User: The target is a CENP-V/GFA domain-containing protein from Penicillium: MITKMDYTNDTHSSERDTEVEDYTKRPPYLLQPSEEFGEIKWRAHCHCGLVRYALRRDRPLNAKFCHCRQCQVLHGAPFQWAAIFPKEDIRFEEGASCLSFYAARQKNNKYQTPTKVSCSFCRTPIMDEGRNMCLLFPQLIDFSDSPDEQRHRVQTFMPTCHIFYENRLRDINDSVTKWSGMDEQSQRLDDAGQLVEQ

The starting design is a 75-residue minibinder: MTARDRRAYQALLADLEALVAKLEREGREVTPAEKMALQGRHGDRFVQLQKEVVDFGGDVTPEQLAAQVRERLAR

Folding the sequences together gives this model.
């Protein structure tokens, strides 16, 4: 039992010493030998190449297009394309020290989850980091020139649904399931934003 | 947190608590329509609250959302 290592018994003044939490001590930013991580399935990088990470899982837990207002603003885009991965399946290989964080709820740059993670240099959005999971952006995933591998990447990361589709900036006529809010917890919409019975 | 933000969260909390009480009286779970009404009234604040509670996935209940708003207002 770990109760004798309970943090509540410490008397040190940790609040001032940890105003900027050391994010490199935990996944996905923890530097670890590659052999401990396991077989790499995918790699990704920001536009300038300073930030690079590897994935040991060959498929996301899920992938979604999010049309919420915050996603539109923070990505400068009509919607966010996000693939959900557990933090332990992600390993930064380069540039973890070159990250910037934005806590949208608190509107500050202190590291705290949930947070948007970007490259400090080129400003590429890298991921959104939550408590247990990260939202990865599939367009950052490396691919070869092989058409078969490109199709495989696209098929692997294609979303199963659109969420918050009522906030869309335009109709997306892809016949993918659309939810007015969170998937499975809101009303179904067709591509034109009209209610679909059941 | 600004005073405007605090008032907005207080209004959201009031609506969530009223909904929780209604669900308890009626012995049922929240409907998608009831969540959509909250989304319409509270906008992006309600949207982001949902995403925060479930860490990018899963089901969200009004009780969980209310608890999260209470925690935020206590800071």
């Amino acid at each position: 039992m770990i109760t004798k290592m309970d943090y509540t018994n410490d008397t040190h003044s940790s609040e001032r010493d940890t105003e900027v939490e050391d994010y490199t001590k935990r996944p996905p930013y923890l530097l670890q030998p590659s052999e401990e991580f396991g077989e790499i399935k995918w790699r990704a990088h920001c536009h300038c190449g300073l930030v690079r990470y590897a994935l040991r899982r060959d498929r996301p837990l899920n992938a979604k297009f999010c049309h919420c207002r915050q996603c539109q603003v923070l990505h400068g885009a009509p919607f966010q394309w996000a693939a959900i991965f557990p933090k332990e399946d992600i390993r930064f290989e380069e540039g973890a020290s070159c990250l910037s964080f934005y806590a949208a709820r608190q509107k500050n740059n202190k590291y705290q989850t949930p947070t948007k993670v970007s490259c400090s240099f080129c400003r590429t959005p890298i991921m959104d980091e939550g408590r247990n999971m990260c939202l990865l952006f599939p367009q950052l995933i490396d691919f070869s020139d092989s058409p078969d591998e490109q199709r495989h990447r696209v098929q692997t990361f294609m979303p199963t649904c659109h969420i918050f589709y009522e906030n869309r900036l335009r109709d997306i006529n892809d016949s993918v399931t659309k939810w007015s809010g969170m998937d499975e917890q809101s009303q179904r919409l067709d591509d034109a934003g009209q209610l679909v019975e059941q | 947190m600004t005073a405007r933000d605090r008032r907005a969260y207080q209004a959201l909390l009031a609506d969530l608590e009223a909904l929780v009480a209604k669900l308890e009286r009626e012995g049922r779970e929240v409907t998608p329509a009831e969540k959509m009404a909250l989304q319409g009234r509270h906008g992006d604040r309600f949207v982001q609250l949902q995403k925060e509670v479930v860490d990018f996935g899963g089901d969200v209940t009004p009780e969980q959302l209310a608890a999260q708003v209470r925690e935020r207002l206590a800071r």

Where does it sit on the target?

Reply: Binder helix 2 lies against target F164, E166 and the loop from S180 to Q187. Helix 3 meets target C68, Q70, R105, F164 and M182, the following loop reaches target R131 and Q185, and helix 4 also touches R105. The structures and binding effects here are all computed, not measured, and may be mistaken. Each variant makes one replacement in the template, meaning the best binder so far.

User: Binder F56, in the loop after helix 3, has no consistent target contact. What's the effect of F56→H on binding?

Reply: Negative, by prediction. The variant cannot be placed reliably on the target. A more polar ring may suit this loop less well, though the starting contacts don't explain the loss. F56 stays.

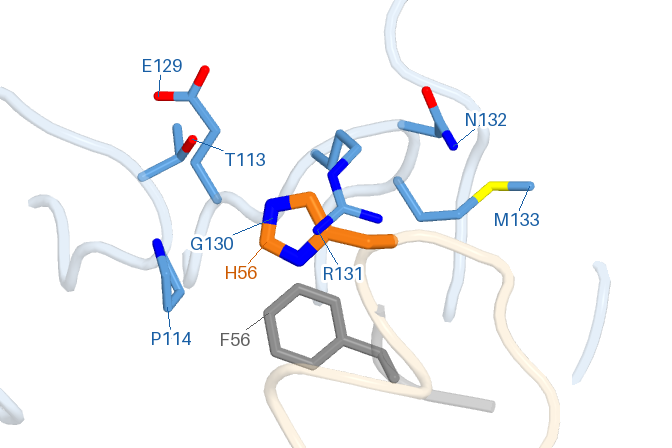
F56→H laid onto the template's pose, with the old side chain gray, the new one orange, and target residues including E129, G130 and M133 blue. These views use one predicted model apiece and draw its polar contacts as dashes; the text goes by what most predictions agree on, which may be fewer bonds.

User: Q39, in helix 2, rests against target F164 and hydrogen-bonds to E166 and the S180 backbone. How does Q39→S compare with the template in affinity?

Reply: It is predicted to fall short, with no dependable bound arrangement. Serine is probably too short to span those partners, so Q39 remains.

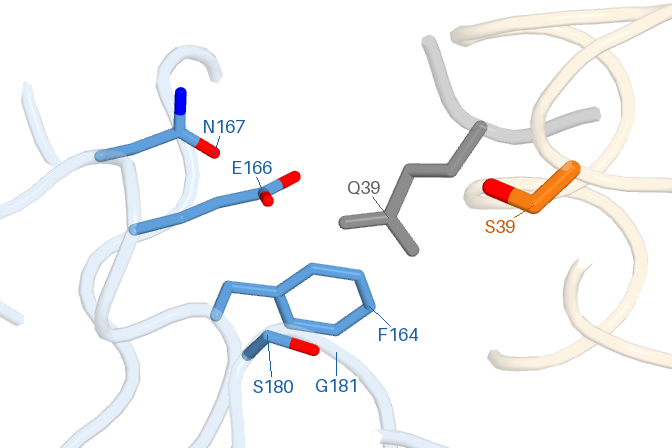
Q39→S beside target F164, E166 and S180.

User: D44, in helix 3, only grazes target C68, R69 and Q70. Predict the direction in which D44→L shifts affinity.

Reply: Downward; affinity is expected to drop, and the binder's placement becomes uncertain. An acid may suit the surroundings of target R69 better than a hydrophobic group does. D44 is kept.

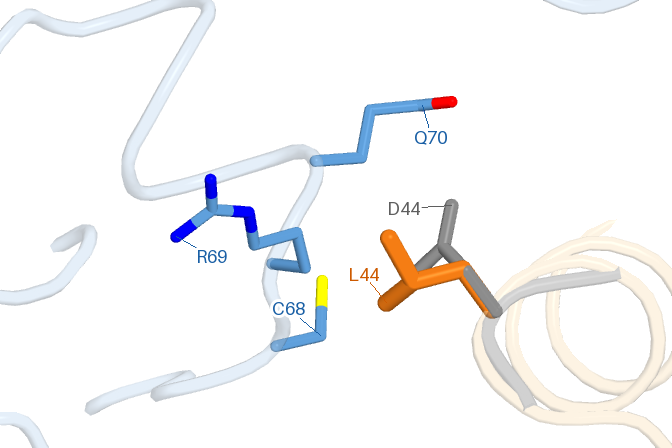
D44→L overlaid on the template's pose, near target C68, R69 and Q70.

User: Back at binder Q39, which links target E166 and S180: tighter or looser binding after Q39→N?

Reply: Looser, as modelled, and without a trustworthy pose. Asparagine retains the amide but is one carbon shorter, which suggests that reach matters. The template is unchanged.

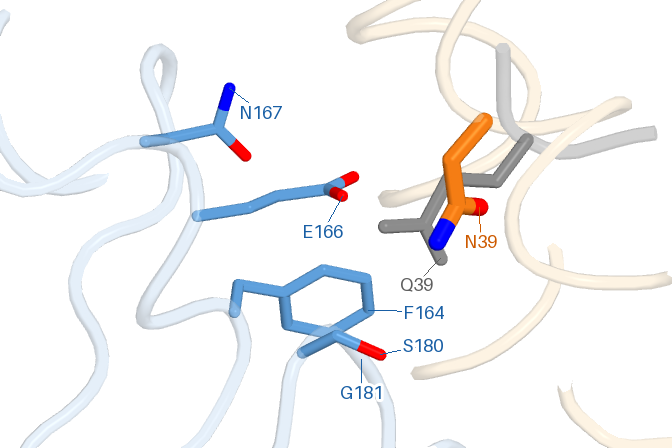
Q39→N with target F164, E166 and S180.

User: K51, in helix 3, lies against target F164. What verdict would you give K51→Q?

Reply: Unfavourable; predicted binding goes down, and no clear binding mode emerges. Lysine's long carbon chain may cover the aromatic ring better, or its charge may contribute. K51 stays.

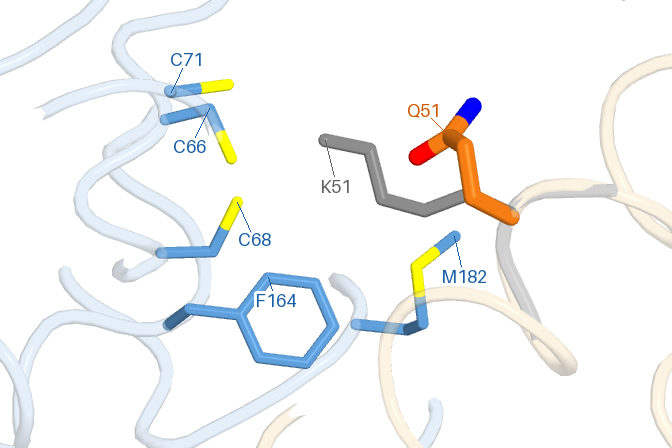
K51→Q superimposed on the template's pose, with target C68, F164 and M182.

User: R75, at the binder's C-terminus, just brushes target Q106. Would R75→E strengthen the grip?

Reply: Yes, it strengthens predicted binding. The binder shifts position, and E75 forms a salt bridge with target R105. Reversing the charge plausibly turns repulsion into attraction. E75 enters the template.

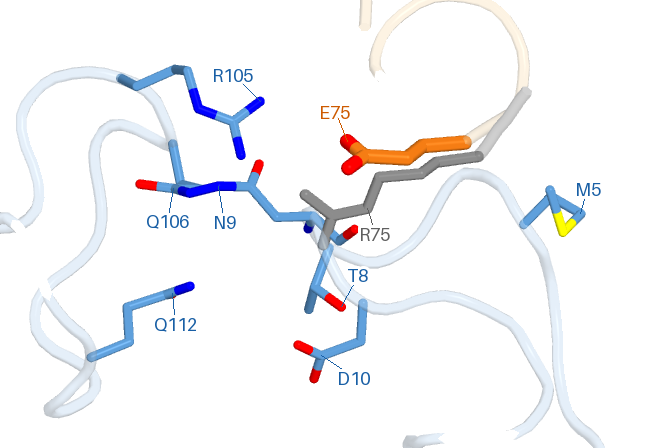
R75→E among target residues including R105, Q106 and Q112.

User: In this template, binder loop residue G58 makes only faint contact with target Q185. What's the effect of G58→H?

Reply: Negative, in the prediction. The binder moves, while H58 still only skims Q185. The loop may need glycine's backbone freedom, so G58 is retained.

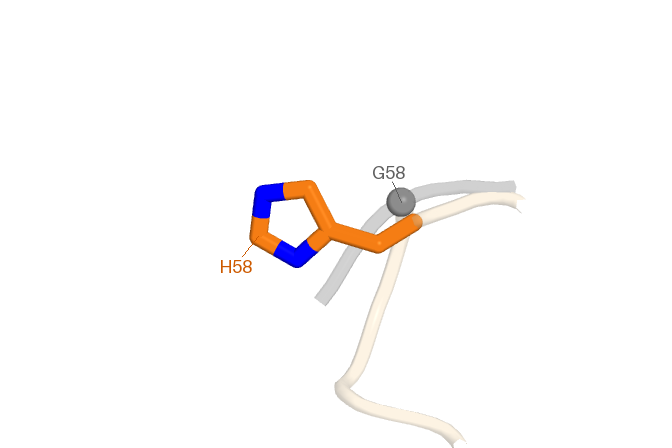
G58→H, with no target residue near enough to be drawn.

User: Binder Q39 combines contact with target F164 and hydrogen bonds to E166 and S180. How does Q39→M compare with the template?

Reply: It falls far short in computed affinity and has no reliable placement. Methionine has the length but lacks the amide. Together with serine and asparagine, it suggests that this position needs both reach and hydrogen bonding. Q39 stays.

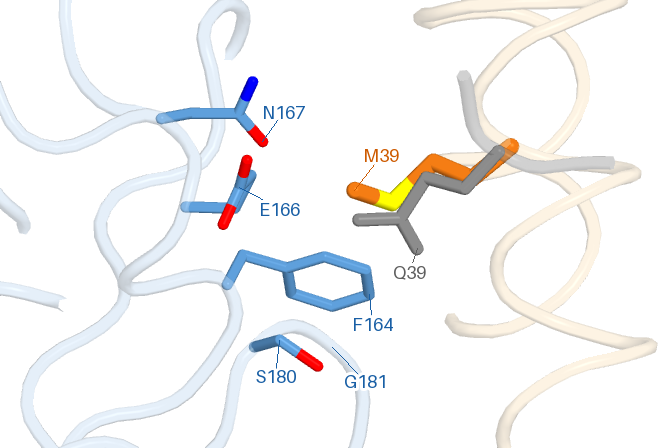
Q39→M next to target F164, E166 and S180.

User: Binder loop residue D59 leans on target Q185. Which way does D59→K shift affinity?

Reply: Upward; predicted affinity rises by a large margin. K59 lies against the same Q185, so the contacts alone don't explain the gain. Target E184 is nearby, and a positive charge may suit that neighbourhood better than a negative one. K59 is carried forward with E75.

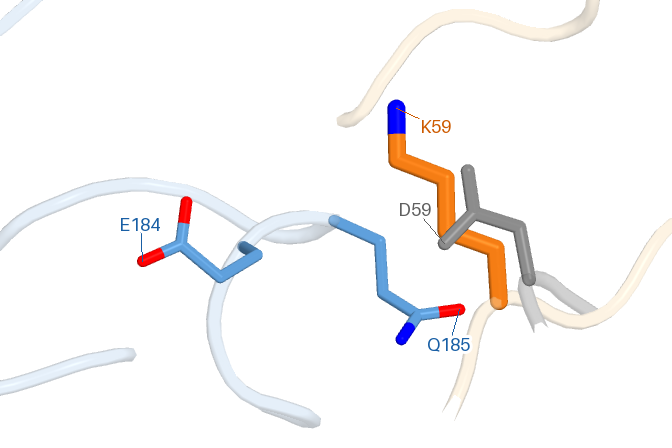
D59→K beside target E184 and Q185.

User: Q50, in helix 3, sits against target M182. Tighter or looser after Q50→K?

Reply: Much looser, by prediction, with the bound arrangement left unresolved. A charge may be poorly tolerated against the hydrophobic methionine. The template keeps Q50.

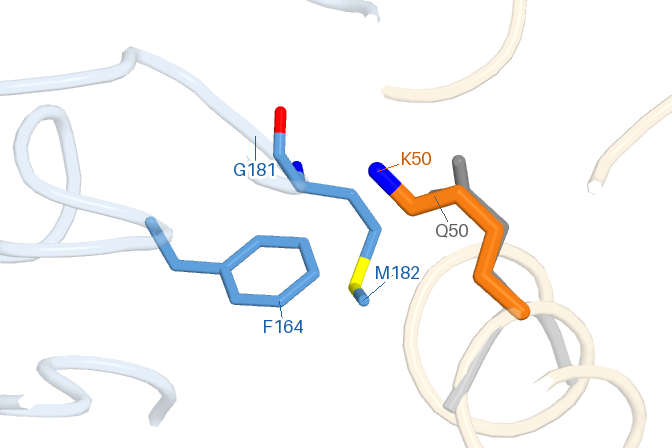
Q50→K laid onto the template's pose, near target F164, G181 and M182.

User: Binder loop residue D55 rests on target R131 and hydrogen-bonds to the R131 and N132 backbones and the N132 side chain. What's your verdict on D55→T?

Reply: Strongly unfavourable; modelled binding drops sharply. T55 hardly reaches R131, and those hydrogen bonds vanish. Binder P32 and G58 also lose contacts with target Q185, as does binder F56 with target M133. The carboxylate probably anchors the loop in a way that branched, neutral threonine cannot. D55 remains.

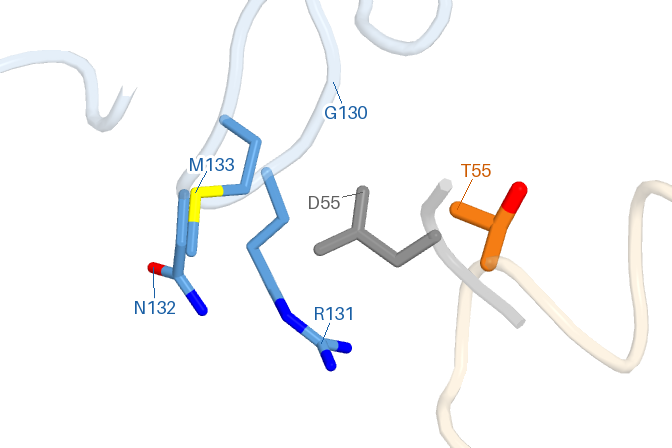
D55→T against target G130, R131, N132 and M133.

User: E52, in helix 3, forms a salt bridge with target R105, touches P114 and hydrogen-bonds through its own backbone to R131. Would E52→Q strengthen the grip?

Reply: No, predicted binding stays roughly where it was. Q52 retains only the backbone bond, suggesting that the salt bridge adds little in this template. The replacement is not adopted.

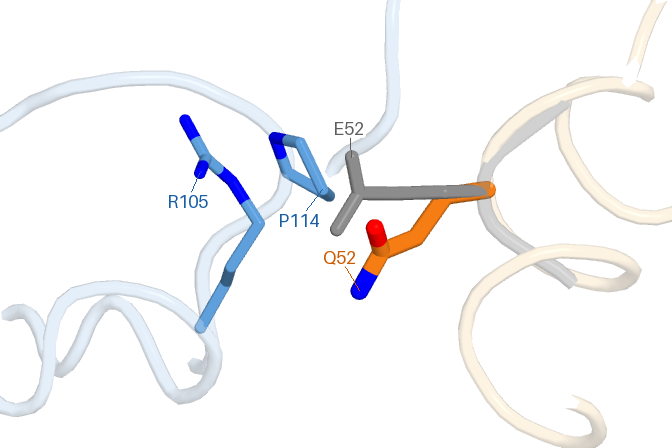
E52→Q with target R105 and P114.

User: M36, in helix 2, lies along target S180, G181, S186 and Q187. What's the effect of M36→D?

Reply: Positive, as computed. D36 hydrogen-bonds to target S180 and the Q187 backbone while still resting on Q187, which binder P32 now touches too. This polar loop seems to prefer a short hydrogen-bond acceptor to a hydrophobic chain. D36 joins the template.

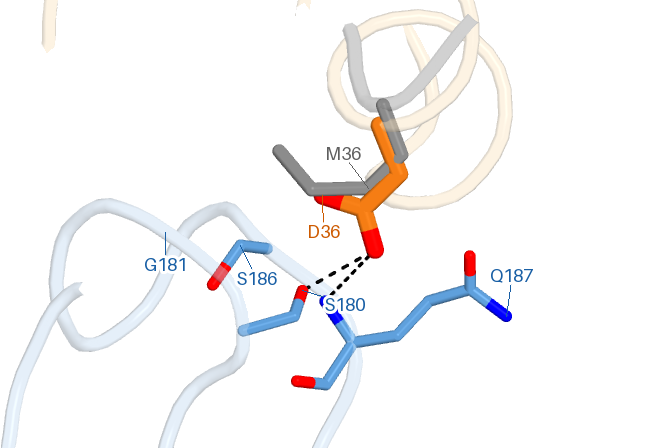
M36→D alongside target S180, G181, S186 and Q187.

User: Binder E52 now leans on target R105 and keeps its backbone bond to R131. How does E52→T compare with the template?

Reply: It matches the template closely in predicted affinity. T52 touches target P114 instead of R105, and the backbone bond persists. As with glutamine, side-chain identity seems to matter little here. E52 stays.

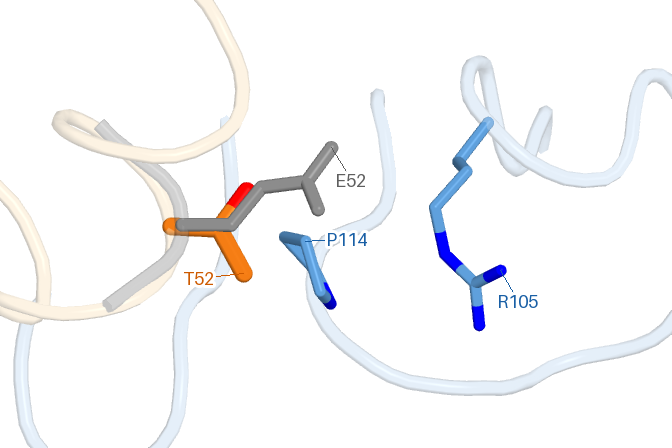
E52→T near target R105 and P114.

User: V54, in helix 3, has only glancing contact with target R131 and M182. In which direction does V54→S move affinity?

Reply: Upward; affinity is expected to rise. S54 touches the same residues just as lightly, while binder E52, F56 and K59 lose contact with target R105, C134 and E184, respectively. These changes offer no clear reason for the gain. S54 is carried forward.

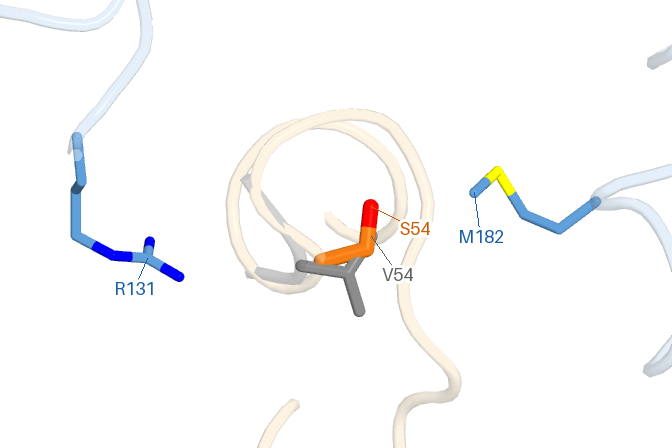
V54→S with target R131 and M182.

User: R72, in helix 4, rests against target R105, bringing like charges together. Tighter or looser after R72→I?

Reply: Neither, really, in the prediction. I72 still lies against R105. Removing the charge brings no evident benefit, so the repulsion may be mild, perhaps offset by binder E75. R72 is kept.

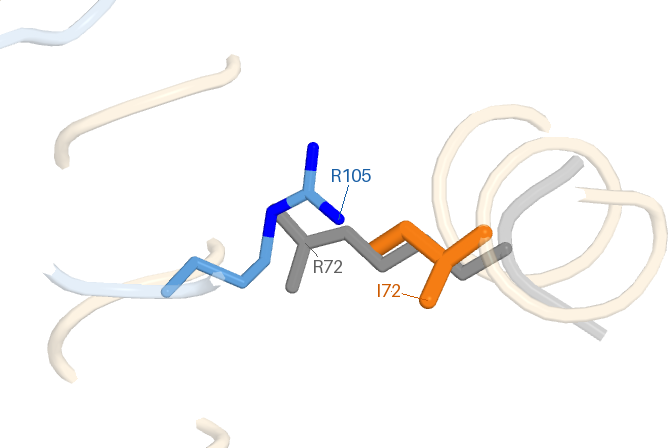
R72→I beside target R105.

User: Binder Q50 still contacts target M182. What verdict would you give Q50→F?

Reply: Neutral; computed binding is flat. F50 touches target M182 and Q185, and binder D36 gains contact with target S186. However, binder P32 loses target Q185, and binder Q39 loses its hydrogen bond to target E166. Gains and losses may cancel, with an uncharged ring tolerated where lysine is not. Q50 remains.

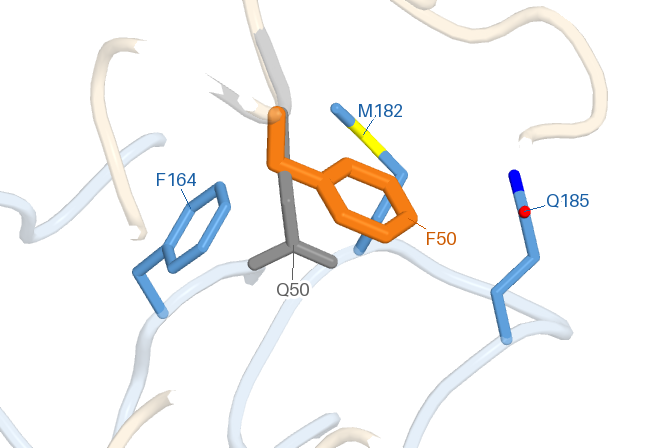
Q50→F among target F164, M182 and Q185.

User: Q68, in helix 4, has no lasting contact with the target. Would Q68→K strengthen the grip?

Reply: No, binding is predicted to stay about the same. K68 finds no steady partner either, probably because it lies outside the interface. The template keeps Q68.

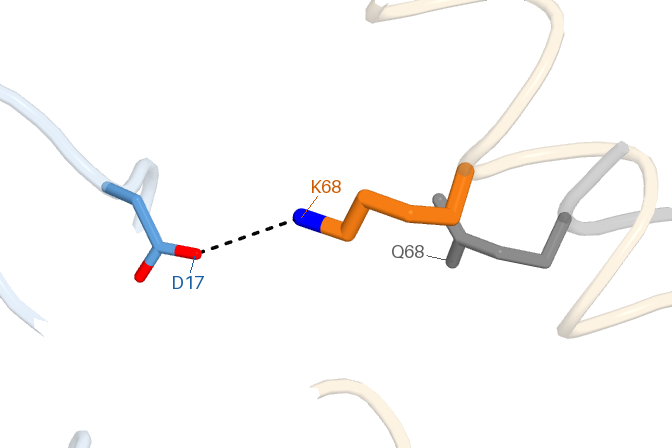
Q68→K with target D17.

User: Which design ranks best overall?

Reply: The template carrying M36→D, V54→S, D59→K and R75→E. Its predicted binding is far better than the starting design's, and its interface is modelled with confidence.

Its sequence is: MTARDRRAYQALLADLEALVAKLEREGREVTPAEKDALQGRHGDRFVQLQKEVSDFGGKVTPEQLAAQVRERLAE

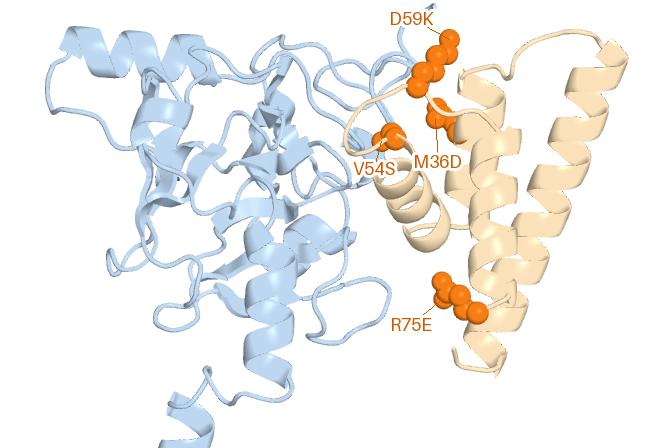
The whole final complex, with the target pale blue, the binder pale orange, and side chains that differ from the start as orange spheres.

User: What does this target want from a binder?

Reply: The predictions favour polar side chains that fit the target's loops closely. Binder Q39 appears to need both its length and its amide to join target E166 and S180. Aspartate suits position 36, beside target S180 and Q187, and position 55, where it bonds to the target backbone from R131 to M133.

They also favour nonpolar contact around those bonds. Binder V47 and K51 cover target F164, and an uncharged residue at position 50 meets target M182. In the final model, binder F56 nestles against target D128, E129, G130, M133 and L135. Target Q185 is held by binder P32, K35 and K59 and the backbones of G58 and V60.

For charge, they favour an acid at binder position 75, facing target R105, and lysine at 59, near target E184. Serine is preferred to valine at 54 for unclear reasons, while 52, 68 and 72 tolerate the replacements tried.

The predictions argue most strongly against methionine at binder position 39, lysine at 50 and threonine at 55. They also disfavour shortening Q39, leucine at 44, glutamine at 51, and histidine at either 56 or 58.